Engineer: The target is a bacterial RNA polymerase sigma-70 region 4 domain-containing protein.

Target sequence: MDWEAKWQKLTPAQRLWLEVFGLQGLPDLDQRKVLSIVDSLPAREARVVRLKYGFEGTSSTLKEIGKKLIRADTGEIGVSKEIARLELKKALHRLKHPRRRKEWEEAKL

Starting minibinder: NEESSSEDDEEEYEKLKKTIDQMYEIGMAVYHLYGKNKKFLPEVKELVDLLKELKKLIKKRADIKEIKELMNELDAVWFKLLDKIIDHDDDDQ

Predicted complex (target, then binder):
Amino acid sequence: MDWEAKWQKLTPAQRLWLEVFGLQGLPDLDQRKVLSIVDSLPAREARVVRLKYGFEGTSSTLKEIGKKLIRADTGEIGVSKEIARLELKKALHRLKHPRRRKEWEEAKL
Amino acid sequence: NEESSSEDDEEEYEKLKKTIDQMYEIGMAVYHLYGKNKKFLPEVKELVDLLKELKKLIKKRADIKEIKELMNELDAVWFKLLDKIIDHDDDDQ
């Protein structure tokens, strides 16, 4: 079995699920519904998730993501990778919250 | 208790086997992605070792409680690995 090929077959929604909920019971997921959950986050957090897990194409590093984020204080493009990392950790924490459980269940195929 | 290993237990073992097989496939993929990086090797090796133990336990129909406890330990290792990956993202870019 080519394990890299098997990883590449996971959808962005499934890669995000693993980061939020862990390894037990990875479901088939409706990509559009998972994106709707992601886009309910604050805008920078949503953008970090979309870029990190490949919702916008190839997955990006936190440094690459930082170059694309808009600074809250100036409106200019570009933040540090450390800020992008903090945004990602906040996003994963919010996505895990029990208040979103119904939406995640509805996203299962 | 031999009689309590009824159809209900067999149904639970089948559900657990499907879950464990899926976890194993994901764990092996992660090992191949991160296992050459010495920074992550200890965690990915621990993950794979636990997955191999889980496959042994389900194959011999070990106590369901023991299997579920090991699955929970494996999730803890997974999240530890993920935290480390996020903390060191793009270090080798």

Analyst: Every structure and outcome here is predicted rather than measured.

Engineer: What does E69D do in the binder's third helix?

Analyst: The design ranks about level with the start, which remains the current lead. Neither glutamate nor the shorter aspartate makes lasting contact with the target.

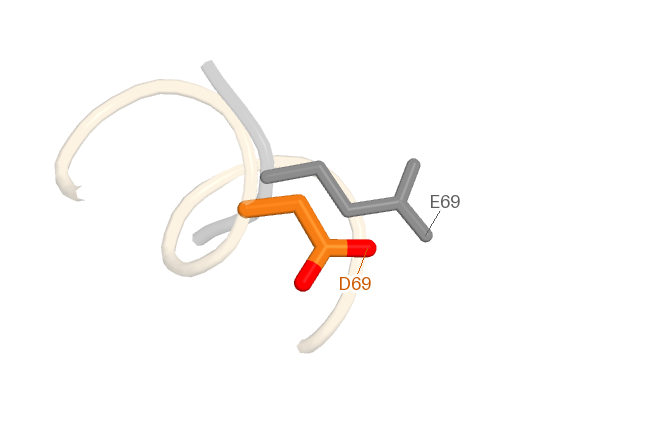
E69D, with the old side chain gray and the new one orange; target residues, blue in close-ups, are too distant to appear. Throughout, dashed lines are the polar contacts of just the one model drawn; only those that persist from model to model count as bonds in the text.

Engineer: And I26M, in the first helix?

Analyst: Predicted binding is weaker. Isoleucine nestles among the target's L18, L23 and L26. Methionine keeps L26 and reaches L10 but loses the other leucines, although binder L47 now meets target L23. A compact, branched side chain may fit this hydrophobic patch better.

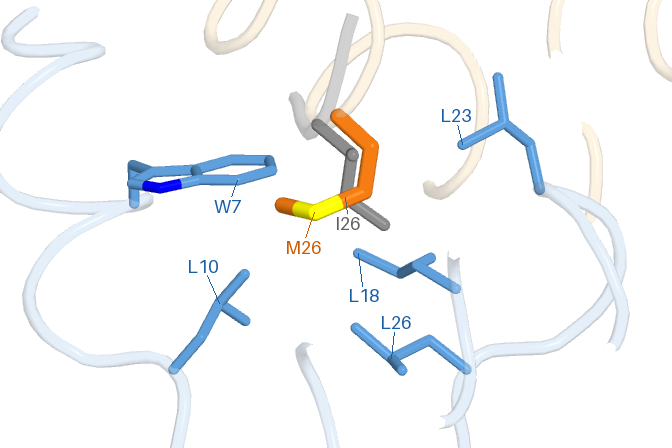
I26M beside target W7, L10, L18, L23 and L26.

Engineer: How about W78H, in the third helix?

Analyst: It ranks lower. Tryptophan covers target L18, G22 and L23 and hydrogen-bonds to the L18 backbone. Histidine retains only L23, and binder T19 loses target Q24. The smaller, more polar ring probably covers too little surface.

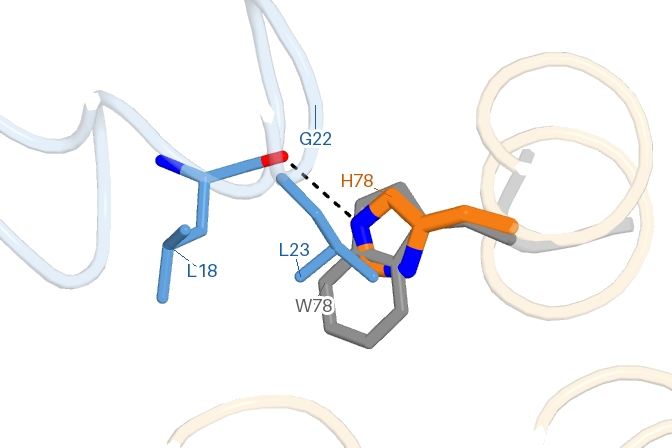
W78H with target L18, G22 and L23.

Engineer: What happens next door with F79Y?

Analyst: The modelled interface deteriorates. Phenylalanine lies against target V20, F21 and G22. Tyrosine trades that packing for hydrogen bonds to the V20 and G22 backbones, while binder D75 loses its bond to the target's L23 backbone. The new bonds apparently fail to repay those losses.

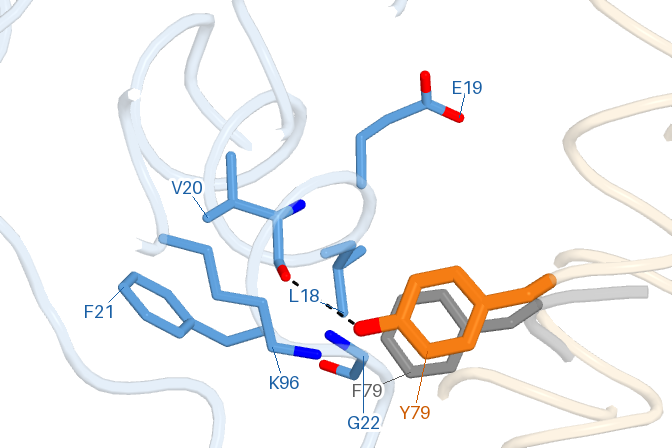
F79Y near target V20, F21 and G22.

Engineer: What about I26V/Q93H, in the first helix and at the tail's tip?

Analyst: That scores below the current lead. Valine, a carbon shorter, holds target L18 and L23 but no longer reaches L26. Binder position 93 gives up only a glancing contact with target T61, so valine is the likelier cause, though neither substitution is isolated.

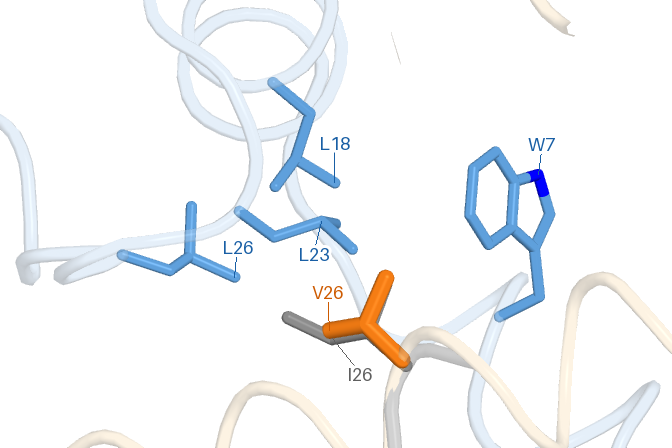
I26V among target W7, L18, L23 and L26.

Engineer: How does L74A fare in the third helix?

Analyst: Predicted binding is stronger, and this becomes the current lead. Leucine rests against target L23, whereas alanine only grazes it, and the backbone of binder M71 loses a hydrogen bond to target Q24. These contacts don't explain the gain. Alanine might ease crowding or favor the helix.

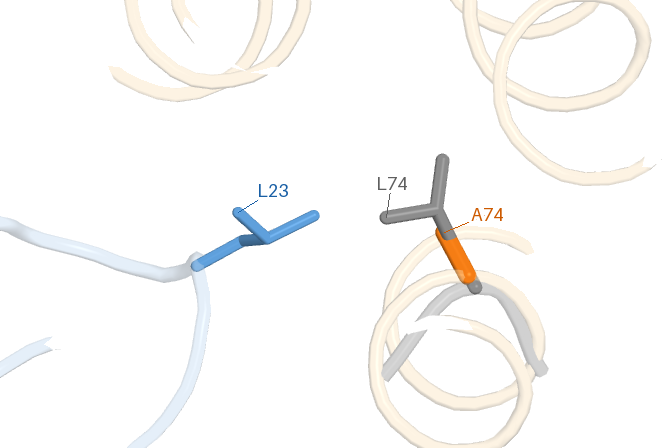
L74A next to target L23.

Engineer: And H32M/F79M, in the first and third helices?

Analyst: The pair ranks worse. Binder position 32 keeps target W3, and binder L51 gains target L23. However, M79 only skims target L18, E19, V20 and G22, giving up phenylalanine's packing across V20 to G22. Losing the flat ring plausibly hurts, though H32M could contribute.

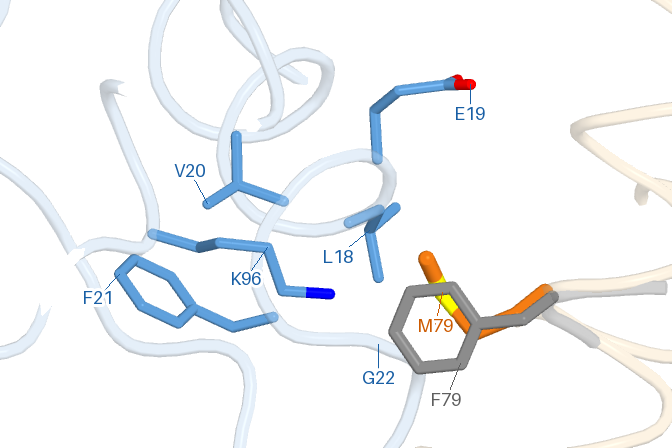
F79M facing target L18 through G22.

Engineer: What comes of I26W with the tail substitution D92N?

Analyst: I26W/D92N weakens predicted binding. Tryptophan keeps target L26 but exchanges L18 and L23 for K6, W7 and L10. Binder Q22 and A29 lose packing against target L26 and W7, respectively, suggesting that the bulky ring displaces its neighbors. The tail loses just a faint contact with target T61.

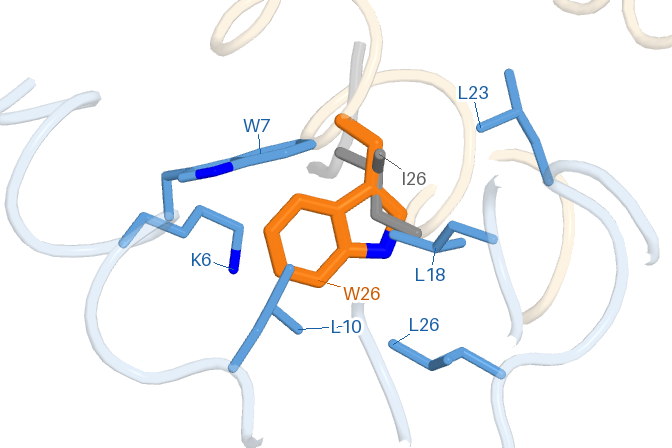
I26W amid target K6, W7, L10, L18, L23 and L26.

Engineer: What about A29M/D90G, in the first helix and tail?

Analyst: The modelled interface improves, and both join L74A in the current lead. Methionine keeps alanine's contacts with target W3 and W7 and adds K6, which parts from binder E25. Glycine gives up aspartate's salt bridge to target K81. Fuller packing beside the tryptophans may outweigh the lost charge pairing, but neither substitution can be credited alone.

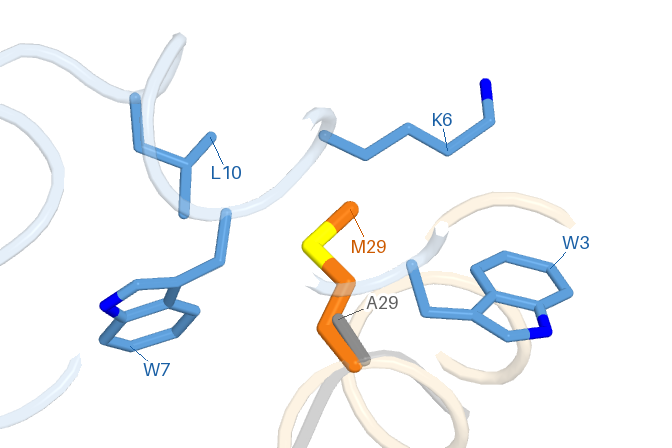
A29M alongside target W3, K6, W7 and L10.

Engineer: What does D75P do in the third helix?

Analyst: It ranks far lower. Aspartate hydrogen-bonds to target Q24 and the L23 backbone, while proline merely leans against Q24. Binder T19, M71 and N72 also lose their hold on that glutamine. Proline cannot make the side-chain bonds and probably distorts the helix facing this target loop.

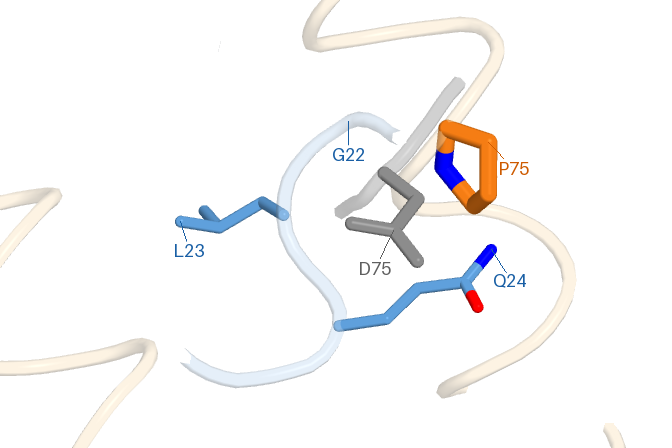
D75P opposite target G22, L23 and Q24.

Engineer: And H32N/D87N, in the first and third helices?

Analyst: Predicted binding is essentially unchanged, so the current lead stays. Binder N32 still meets target W3. Binder N87 keeps the backbone hydrogen bond to target R85 and replaces a salt bridge to K89 with a hydrogen bond, so the charge there seems dispensable.

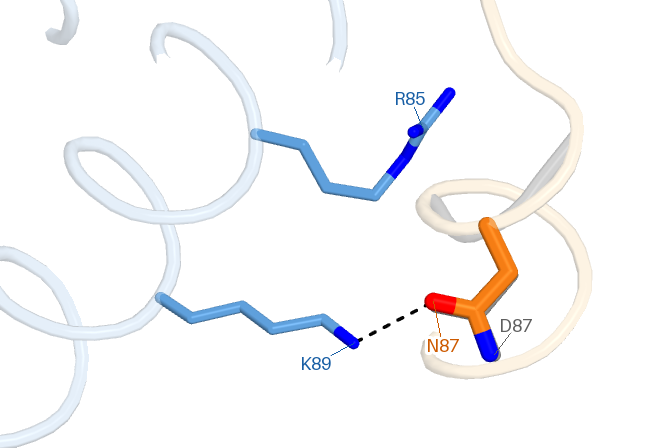
D87N with target R85 and K89.

Engineer: How does M29K/D75E compare?

Analyst: It scores below the current lead. Lysine retains target W7 but loses W3 and K6, whose positive charge may repel it. Glutamate preserves aspartate's bonds to the target loop, adding G22 contact and a bond to the Q24 backbone. That points toward lysine as the cost, without clearing glutamate.

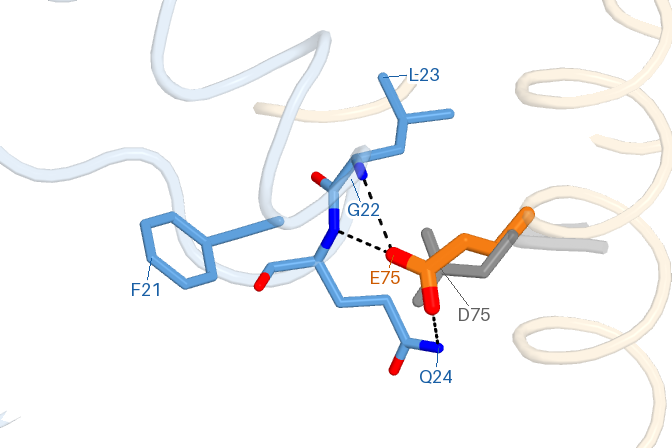
D75E beside target F21, G22, L23 and Q24.

Engineer: What about M23W/I26M, both in the first helix?

Analyst: The modelled interface deteriorates sharply. Binder M23 contacts target L23 and Q24; tryptophan keeps L23 and bonds to its backbone but leaves Q24. Binder T19 and M71 lose Q24 too, although E25 regains target K6. Here M26 retains isoleucine's leucine partners. Tryptophan may disturb the loop, but I26M already ranks worse alone in the starting design.

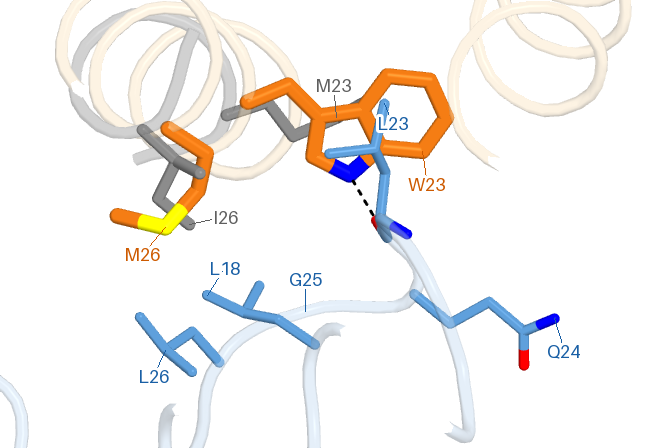
M23W/I26M near target L18, L23, Q24 and L26.

Engineer: And T19I, earlier in that helix?

Analyst: The ranking hardly moves, and the substitution is not kept. Both side chains sit against target Q24, suggesting that threonine's hydroxyl is unnecessary. Binder E25 recovers its salt bridge to target K6 without evident benefit.

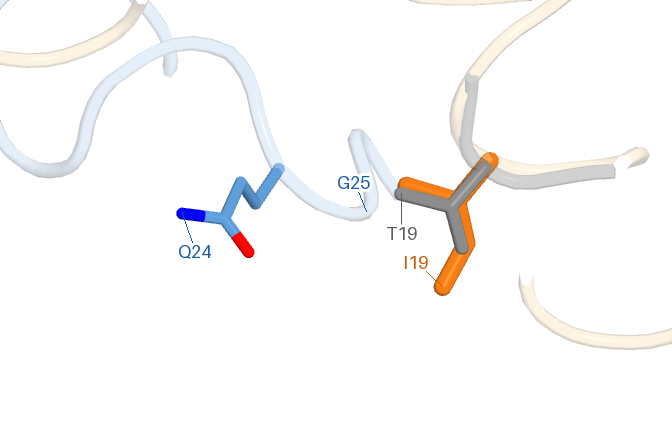
T19I by target Q24 and G25.

Engineer: What happens with W78Y/L82I in the third helix?

Analyst: It ranks about even with the current lead, which stands. Tyrosine covers target L18, G22 and L23 without tryptophan's backbone hydrogen bond, and isoleucine preserves leucine's contact with target E19. Alongside W78H, this suggests that aromatic coverage matters more than that bond.

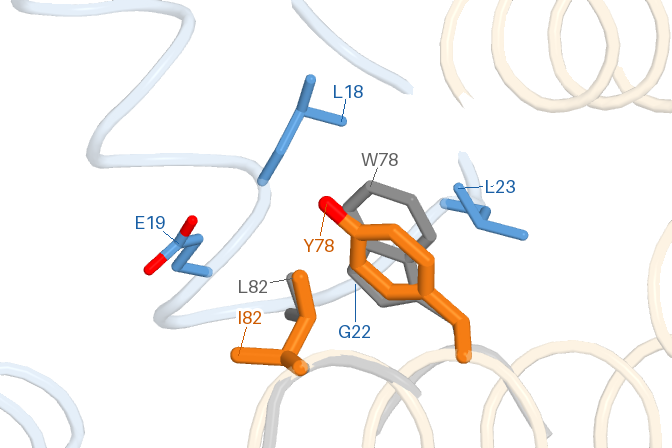
W78Y/L82I with target L18, E19, G22 and L23.

Engineer: How about I26Y/D89T, in the first helix and tail?

Analyst: Predicted binding is much weaker. Tyrosine keeps target L18 and L26 but loses L23. Binder D89 forms a salt bridge with target K52, contacts T61 and L62, and makes backbone-mediated hydrogen bonds with L62 and R85; threonine sustains none of this. Either loss could matter, despite binder W78 gaining target E19.

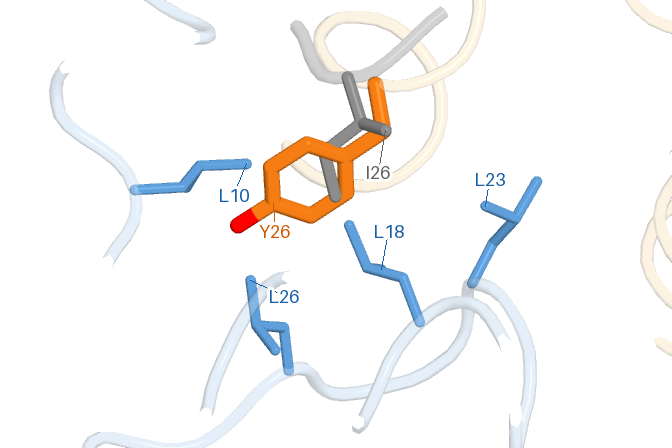
I26Y among target L10, L18, L23 and L26.

Engineer: Which design is best overall?

Analyst: A29M/L74A/D90G, which ranks higher than the start and has a confidently predicted interface.

Final sequence: NEESSSEDDEEEYEKLKKTIDQMYEIGMMVYHLYGKNKKFLPEVKELVDLLKELKKLIKKRADIKEIKELMNEADAVWFKLLDKIIDHDGDDQ

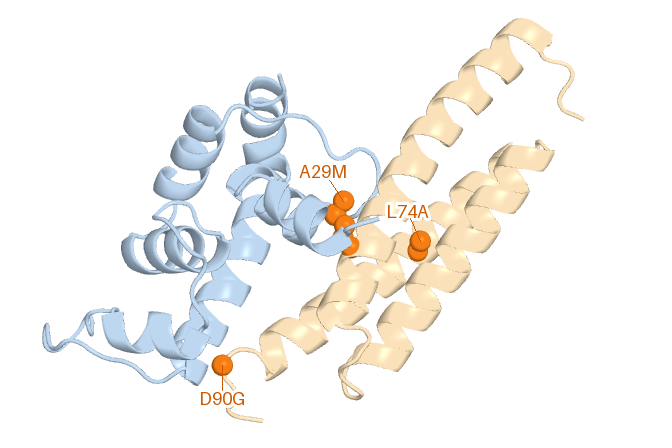
The final complex, with the target pale blue, the binder pale orange and A29M/L74A/D90G as orange spheres.

Engineer: What does this target want from a binder?

Analyst: The predictions favor closely fitted hydrophobic side chains: isoleucine at binder position 26 against target L18, L23 and L26, a large aromatic at 78, and phenylalanine at 79 along target V20 to G22. They also favor a small alanine at 74 and, at least with glycine at 90, methionine at 29 beside target W3 and W7.

The favored models hold the target's L23 and Q24 with binder M23 and D75, and place acidic D89 by target K52. Binder positions 19, 32, 69, 82 and 87 appear more tolerant. The predictions argue against resizing 26, histidine at 78, tyrosine at 79 and especially proline at 75. From paired substitutions only, they also caution against tryptophan at 23, lysine at 29, methionine at 79 and losing aspartate at 89.